# An antibody Fv against a helical face of a TfoX family protein

A helical tryptophan, offering both a broad ring and a hydrogen-bond donor, marked the site on this TfoX family protein from Enterobacteriaceae. Nonpolar and charged side chains surrounded it. All structures and binding effects described here were inferred by computation, not observed in experiments.

Target sequence: MRLSKYSLDAALKEKSTRNTRERLKDLPNMSFHLEAILGEVGIKDVRALRILGAKMCWLRLRQQNSLVTEKILFMLEGAIIGIHEAALPVARRQELAEWADSLTPKQEFPAELE

Starting Fv: VH: QVQLQESGPGLVKPSETLSLTCTVSGFLGPDDEFHWVRQAPGKGLEWLGVIYVHGKAYYNTPFTSRLTISVDTSKNQFSLKLSSVTAADTAVYYCARQYGSPLLHWGQGTLVTVSS VL: EIVLTQSPDFQSVTPKEKVTITCRASQSVRSRLHWYQQKPDQSPKLLIKHASTLESGIPSRFSGSGSGTDFTLTINSLEAEDAATYYCQQYRRIVKTFGQGTKLEIK

In silico complex, binder last:
């Protein structure tokens, strides 16, 4: 069984034996807007998204715009694993939410909560 | 299946740099978070810092000027360097892997003694 | 920084008794608190996650409760093997902190 959700080494080996032309827009949860803002932070293809993972991609987006919501984090995770963000396992969604909250001691996302 | 093993010198002279490595069995995922925790003899656990696989690290406030945590994904290793050590840095040093939110997998710990 | 203060620091206990250990946070950690057990010469081991969720494989005599700033670890019928030091740990922030520990010894 693998060390975590997936290993970087395993992902790299898998990519070395497969066609890598999958486009960001072909992933679930990916809109024109999300693809554009990912591109602004250097995340331009599926390889970059999968190698960095949802948390690190989300951190880059948050550095650019502090109003990026945790819903975007769920969308990124779903895009990586191939499911709609609403279908994330409850435990994983909770883990991501708690992690995102640990990084924002000054301000929550009040507009999203209301 | 997840195993972590600390390695490095057990004795370090005052004012020098303490350097430790944690080797992780298995595969590293991009969201893996790896921590260093220490425990002075007869004392409690002290959290030092965390690193992500892609190199982002966060440090406990007292250590921000002396502590560097780094990762080498090609070797499944992450490392700790603590500069300007004193006897107060004598401790058992643990590496640990976060799974979800808790520190679920721990190394055995390695004693580092700071002594002349 | 979030400081966690455990009570008591040390307790000598009789087998079969109910034991209660508290952890008080200097500011709210919501329910973002874990409990660990550390036996002599061993690495810490997760007991309770998310304030009250028992980790897989941990005996049901252990339970956790609380939220905000006040948390409790309970051992309902102490066994001899429960002699250990217990630590709470907050994960409300990216920088983690541990309580100072509570050592339990068997009379």
């Amino acid at each position: 069984m693998r060390l975590s959700k997936y290993s970087l080494d395993a992902a790299l080996k898998e990519k070395s034996t497969r066609n890598t032309r999958e486009r960001l827009k072909d992933l679930p949860n990916m809109s024109f807007h999300l693809e554009a803002i990912l591109g602004e932070v250097g995340i331009k293809d599926v390889r970059a998204l999968r190698i960095l993972g949802a948390k690190m991609c989300w951190l880059r987006l948050r550095q650019q715009n502090s109003l990026v919501t945790e819903k975007i984090l769920f969308m990124l995770e779903g895009a990586i694993i191939g499911i709609h963000e609403a279908a994330l396992p409850v435990a994983r969604r909770q883990e991501l939410a708690e992690w995102a909250d640990s990084l924002t001691p000054k301000q929550e996302f009040p507009a999203e909560l209301e | 299946q997840v195993q972590l093993q600390e390695s490095g010198p057990g004795l370090v002279k005052p004012s020098e740099t303490l350097s430790l490595t944690c080797t992780v069995s298995g595969f590293l995922g991009p969201d893996d978070e790896f921590h260093w925790v220490r425990q002075a003899p007869g004392k409690g656990l002290e959290w030092l810092g965390v690193i992500y696989v892609h190199g982002k690290a966060y440090y406990n406030t007292p250590f921000t000027s002396r502590l560097t945590i780094s990762v080498d994904t090609s070797k499944n290793q992450f490392s700790l360097k603590l500069s300007s050590v004193t006897a107060a840095d004598t401790a058992v040093y643990y590496c640990a892997r976060q799974y979800g939110s808790p520190l679920l997998h721990w190394g055995q710990g390695t004693l580092v003694t700071v002594s002349s | 920084e979030i400081v966690l203060t455990q009570s008591p620091d040390f307790q000598s206990v009789t087998p079969k008794e109910k034991v209660t250990i508290t952890c008080r946070a200097s500011q709210s950690v919501r329910s973002r608190l874990h409990w660990y057990q550390q036996k002599p010469d061993q690495s810490p081991k997760l007991l309770i996650k998310h304030a009250s969720t028992l980790e897989s494989g941990i005996p049901s005599r252990f339970s956790g409760s609380g939220s905000g700033t006040d948390f409790t670890l309970t051992i309902n019928s102490l066994e001899a093997e429960d002699a250990a030091t217990y630590y709470c740990q907050q994960y409300r922030r990216i920088v983690k902190t541990f309580g100072q520990g509570t050592k339990l010894e068997i009379k």

Residues were numbered sequentially along each chain. Initially, heavy-chain Tyr52 hydrogen-bonded to target Trp99, heavy-chain Asp31 and Glu33 paired with target Arg92 and Lys55, and light-chain arginines gathered around target Asp101. Each step modified the template, meaning the best design up to that point.

## The aromatic contacts at target Glu98 and Trp99

Step 1 put methionine in place of heavy-chain Pro30 and arginine in place of light-chain Tyr91. Predicted affinity fell sharply. The proline had rested on target Tyr6 and Gly53, while the tyrosine had packed against and hydrogen-bonded to target Glu98. The variant had no reliable pose, so neither substitution could be singled out.

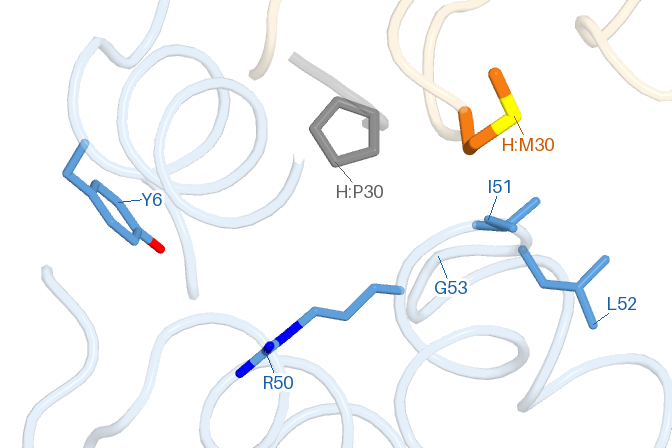
Methionine in place of heavy-chain Pro30, with the old side chain gray, the new one orange and target residues, including Tyr6 and Gly53, blue. Dashes in these pictures mark polar contacts in a single prediction; the text counts only contacts that most of the models share.

With arginine in place of heavy-chain Tyr52 and tyrosine in place of heavy-chain Gly100, step 2 greatly underperformed in silico. Tyr52 had contacted target Met56 and Trp99, and Gly100 had grazed target Glu95. Lost ring packing or added bulk might have been responsible, but the complex could not be modelled with confidence.

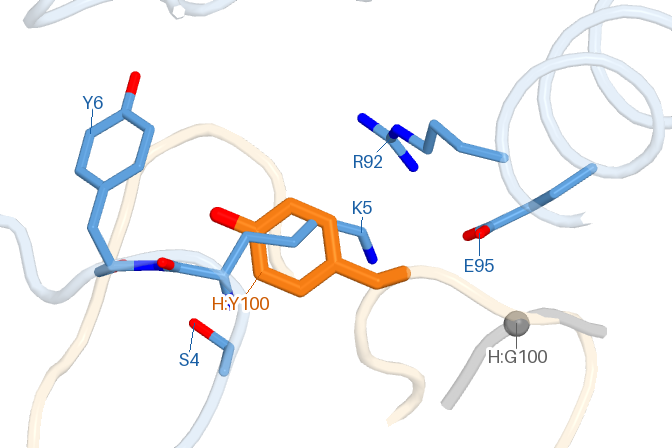
Tyrosine in place of heavy-chain Gly100, laid onto the earlier pose, with target Arg92 and Glu95.

Step 3 tried phenylalanine in place of heavy-chain Tyr52 and glutamate in place of heavy-chain Gln98, and predicted affinity fell steeply. Phenylalanine lacked the hydroxyl for bonding to target Trp99, whereas Gln98 had made no lasting contact. No dependable pose emerged to explain the loss.

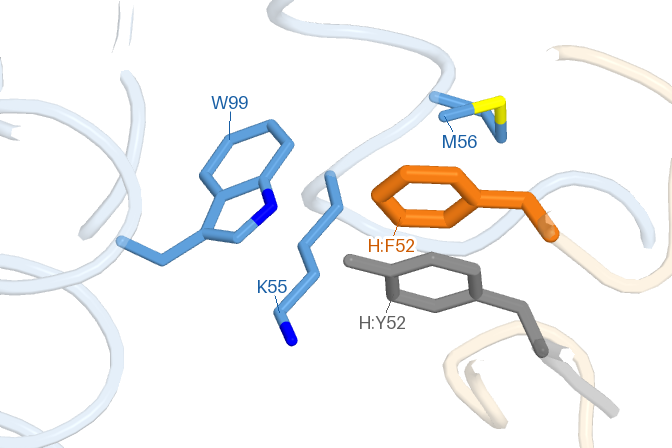
Phenylalanine in place of heavy-chain Tyr52, with target Lys55, Met56 and Trp99.

Step 4 combined phenylalanine in place of heavy-chain Tyr52 with proline in place of light-chain Val95. It underperformed in silico. In a shifted pose, Phe52 lay against target Trp99 without the tyrosine's hydrogen bond or its contact with target Met56. Heavy-chain Glu33 bonded to the tryptophan instead, and light-chain position 95 still had no steady partner.

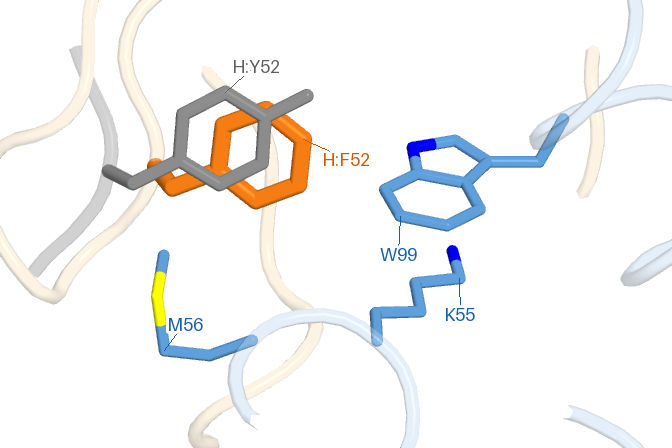
Target Lys55, Met56 and Trp99 with phenylalanine in place of heavy-chain Tyr52.

In step 5, phenylalanine in place of heavy-chain Tyr52 accompanied leucine in place of light-chain Ile94, and predicted affinity fell. Phe52 touched target Met56 and Trp99 but made no hydrogen bond, suggesting that the ring alone was insufficient. Leu94 could also have contributed, since it kept the backbone bond to target Ser102 but lost contact with target Leu103.

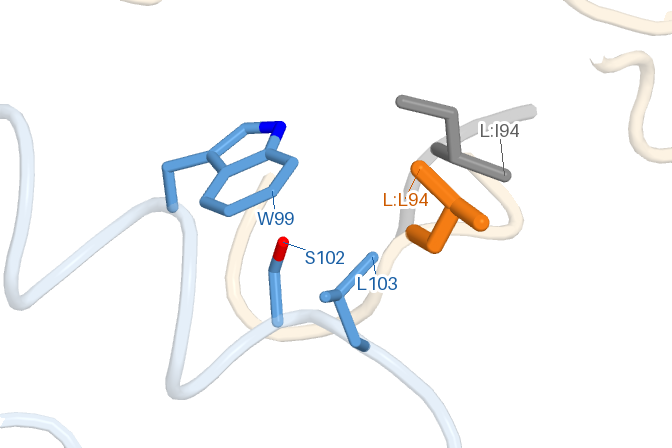
Leucine in place of light-chain Ile94, with target Trp99, Ser102 and Leu103.

## The salt bridges at target Asp101 and Lys55

Step 6 introduced histidine in place of heavy-chain Leu28 and serine in place of light-chain Arg30. Predicted affinity was essentially unchanged, and the template stayed. The pose moved, and heavy-chain position 28 still only brushed the target. Serine gave up salt bridges to target Asp101 and Glu108, perhaps offset by a new bond from light-chain Arg92 to the Asp101 backbone.

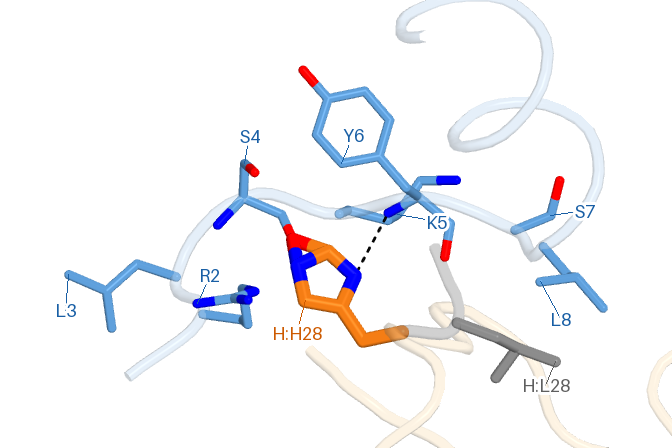
Histidine in place of heavy-chain Leu28, with target residues Arg2 through Leu8.

Aspartate in place of heavy-chain Glu33 and tyrosine in place of light-chain Arg92 made up step 7, which underperformed badly in silico. The original residues had formed salt bridges with target Lys55 and Asp101, respectively. Shortening one and neutralizing the other may have disrupted both, although the pose was too uncertain to tell.

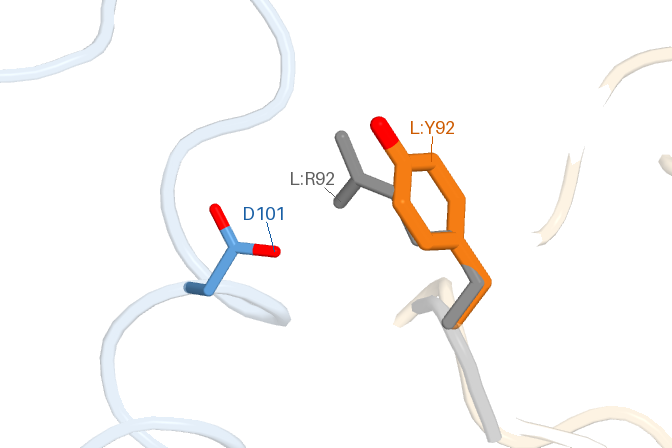
Tyrosine in place of light-chain Arg92, laid onto the earlier pose, with target Asp101.

## The Met56 patch of the target and its charged flanks

Step 8 put tyrosine in place of both heavy-chain Lys56 and heavy-chain Arg97. The variant outperformed in silico and became the template. Where the lysine had skimmed target Met56, Tyr56 packed against target Leu3 and Met56, plausibly because a ring suited these nonpolar side chains. The pose shifted, heavy-chain His54 gained contacts with target Tyr6 and the Leu52 backbone, and heavy-chain Glu33 lost its salt bridge. Position 97 had no steady contact before or after, but could have acted indirectly.

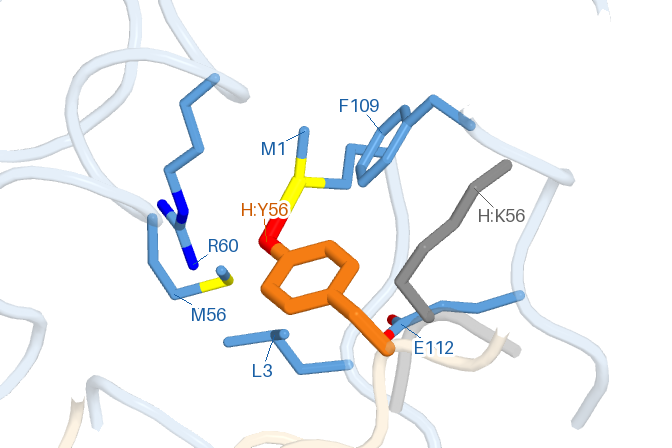
Tyrosine in place of heavy-chain Lys56, with target Leu3, Met56 and Arg60.

When step 9 put leucine in place of light-chain His50 and histidine in place of light-chain Tyr91, predicted affinity fell. Position 50 had no stable contact either way, and position 91 lost only a faint touch on target Glu98. The cost may have been indirect, as light-chain Arg32 lost its salt bridge to target Asp101.

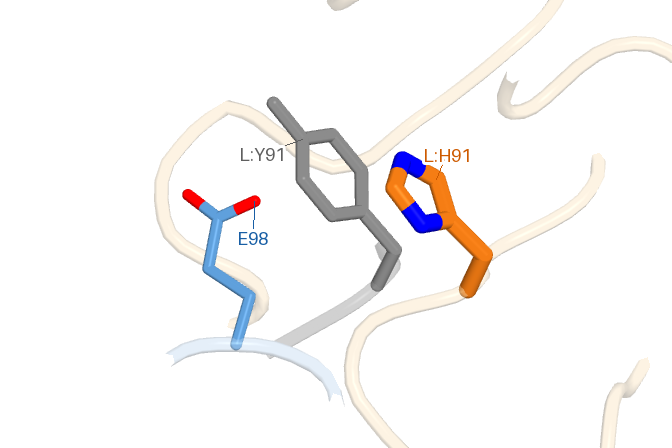
Histidine in place of light-chain Tyr91, with target Glu98.

Step 10 used phenylalanine in place of both heavy-chain Tyr58 and light-chain Tyr91. Predicted affinity rose, and both substitutions were carried forward. Phe58 stayed on target Leu103 and traded target Glu108 through Pro110 for Met1 and Leu3, a greasy setting that probably suited a ring without a hydroxyl. Phe91 made only glancing contacts, while light-chain His50 gained a hydrogen bond to target Glu98.

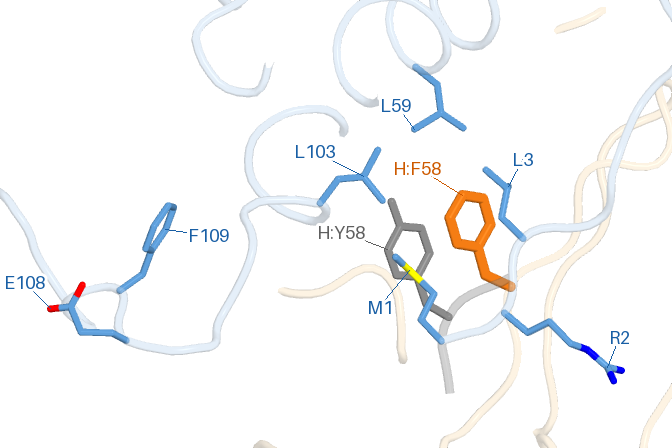
Phenylalanine in place of heavy-chain Tyr58, with target Met1, Leu3 and Leu103.

Step 11, with isoleucine in place of heavy-chain Pro30 and tyrosine in place of heavy-chain Glu33, underperformed by a wide margin in silico. The Glu33 salt bridge to target Lys55, present again in this template, gave way to simple packing, and Ile30 left target Gly53. As the pose moved, heavy-chain His54 lost its hold on target Tyr6 and the Leu52 backbone.

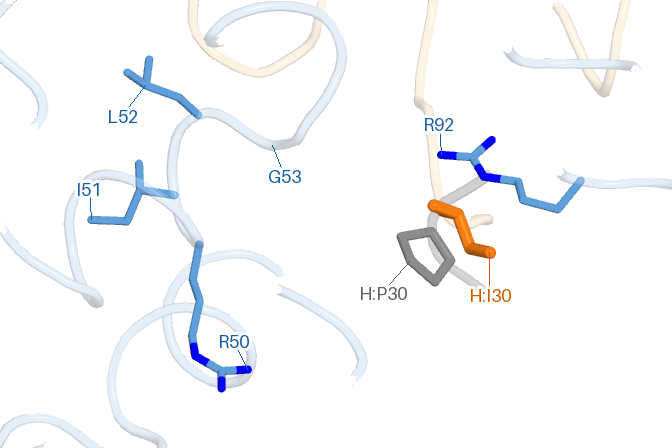
Isoleucine in place of heavy-chain Pro30, with target Leu52, Gly53 and Arg92.

Step 12 tested phenylalanine in place of heavy-chain Tyr52 and isoleucine in place of heavy-chain Tyr56. Predicted affinity fell heavily. Both new residues reached target Met56, but the tyrosines' hydrogen bonds to target Trp99 and Arg60 disappeared. Heavy-chain His54 and Gly55 also lost hydrogen bonds in the altered pose, suggesting that nonpolar contact alone could not position this loop.

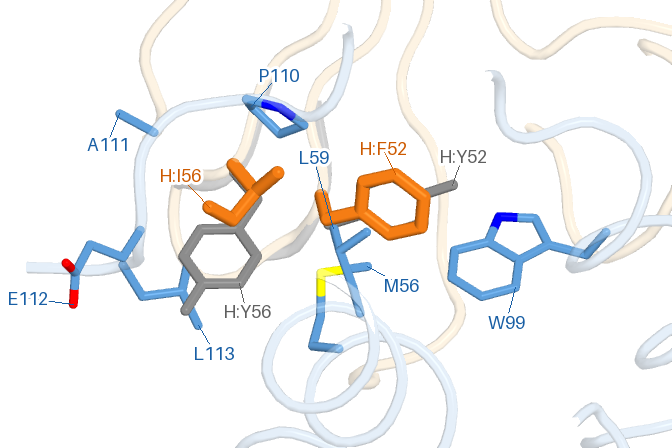
Isoleucine in place of heavy-chain Tyr56 and phenylalanine in place of heavy-chain Tyr52, with target Met56, Trp99 and Leu113 and the old binder laid onto the new pose.

Step 13 brought tryptophan in place of heavy-chain Phe58 and arginine in place of heavy-chain Gly100. It outperformed in silico and became the template. The larger ring kept target Met1 and Leu103 and reached Leu59 instead of Leu3. Arg100 formed a salt bridge with target Glu77 and lay along target Glu95 and Arg92, despite the latter's like charge. Either substitution could have supplied the gain.

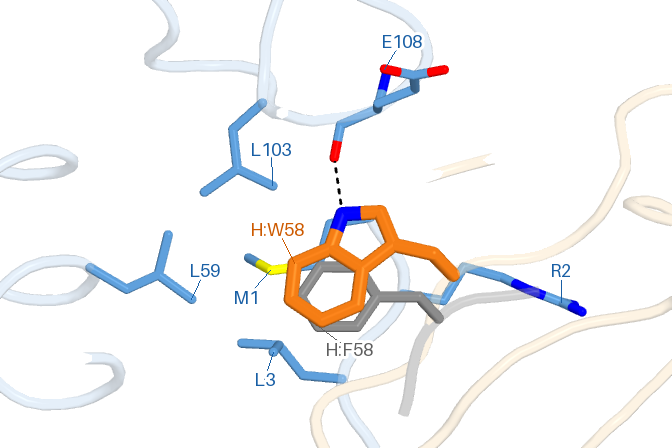
Tryptophan in place of heavy-chain Phe58, with target Met1, Leu59 and Leu103.

## The target's N-terminal segment and Glu77

With leucine in place of heavy-chain His54 and threonine in place of light-chain Phe91, predicted affinity fell in step 14. Leu54 still packed against target Leu52, but lost the histidine's bond to that backbone and its contacts with target Tyr6 and Met56. Thr91 remained peripheral, and the heavy-chain Arg100 salt bridge disappeared.

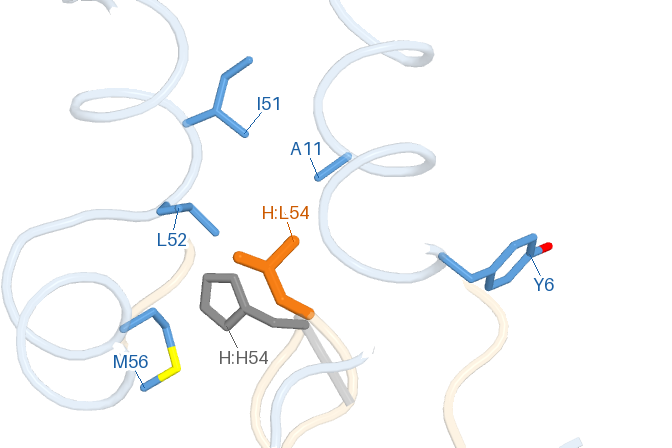
Leucine in place of heavy-chain His54, with target Tyr6, Leu52 and Met56.

Step 15 put aspartate in place of heavy-chain Arg100 and phenylalanine in place of light-chain His50, and strongly underperformed in silico. The salt bridge to target Glu77 and the hydrogen bond to target Glu98 vanished, and the pose changed. Target Glu77 and Glu95 may have repelled the new carboxylate.

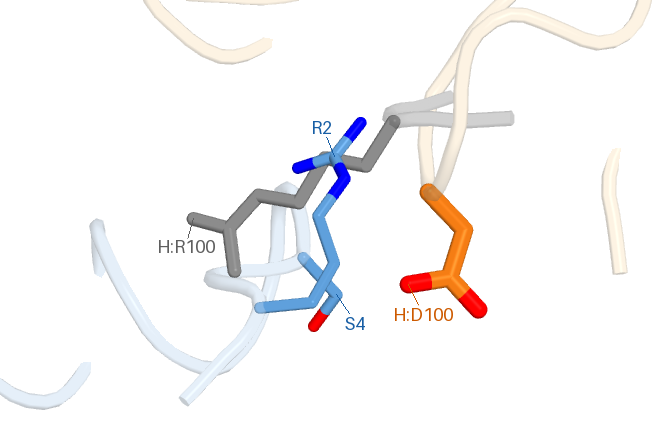
Aspartate in place of heavy-chain Arg100, with target Arg2 and Ser4 and the old binder laid onto the new pose.

Step 16 paired tryptophan in place of heavy-chain Glu33 with histidine in place of heavy-chain Gly55. Predicted affinity fell far below the template's. Tryptophan could not replace the charge facing target Lys55, and histidine may have crowded the spot where the glycine backbone had bonded to target Ser4. Without a trustworthy pose, both explanations remained tentative.

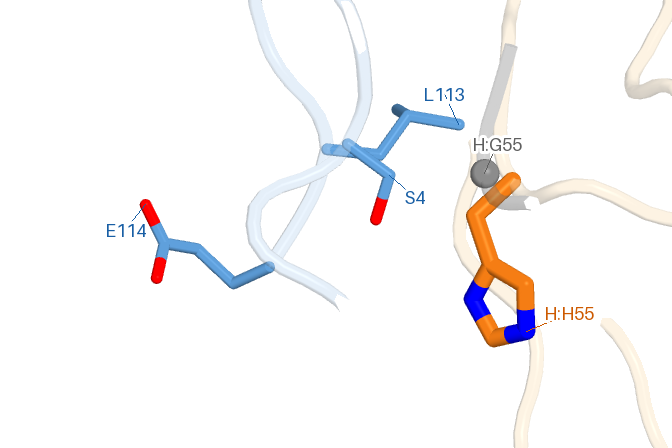
Histidine in place of heavy-chain Gly55, with target Ser4, Leu113 and Glu114.

## The whole interface

The step 13 design was the best overall and far outperformed the starting Fv in silico. It carried heavy-chain Tyr56, Trp58, Tyr97 and Arg100, along with light-chain Phe91.

Final Fv: VH: QVQLQESGPGLVKPSETLSLTCTVSGFLGPDDEFHWVRQAPGKGLEWLGVIYVHGYAWYNTPFTSRLTISVDTSKNQFSLKLSSVTAADTAVYYCAYQYRSPLLHWGQGTLVTVSS VL: EIVLTQSPDFQSVTPKEKVTITCRASQSVRSRLHWYQQKPDQSPKLLIKHASTLESGIPSRFSGSGSGTDFTLTINSLEAEDAATYYCQQFRRIVKTFGQGTKLEIK

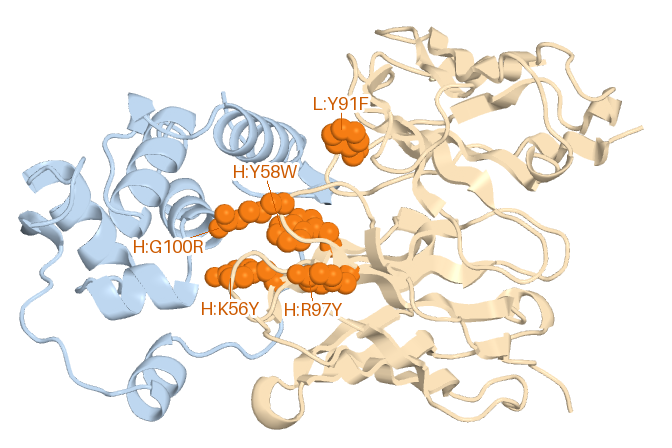
The final complex, with the target pale blue, the binder pale orange and side chains that differ from the start as orange spheres.

The predictions favored an aromatic second heavy-chain loop that kept its hydrogen bonds: Tyr52 at target Trp99, His54 at the target Leu52 backbone and Gly55 at target Ser4. Large rings at heavy-chain positions 56 and 58 covered target Met1, Leu3, Met56, Leu59 and Leu103. Around this core, they favored complementary charges, with heavy-chain Glu33 facing target Lys55, heavy-chain Arg100 facing target Glu77, and light-chain Arg32 and Arg92 facing target Asp101. Light-chain His50 supplied a polar partner for target Glu98, while light-chain Arg30 appeared dispensable.

Predicted affinity fell in every variant that replaced heavy-chain Pro30, Glu33 or Tyr52, replaced light-chain His50, or moved light-chain position 91 away from tyrosine or phenylalanine. Because substitutions always came in pairs, individual effects remained inferences. Overall, the predictions argued against trading this interface's hydrogen bonds and salt bridges for nonpolar bulk, and favored added rings where the target was itself nonpolar.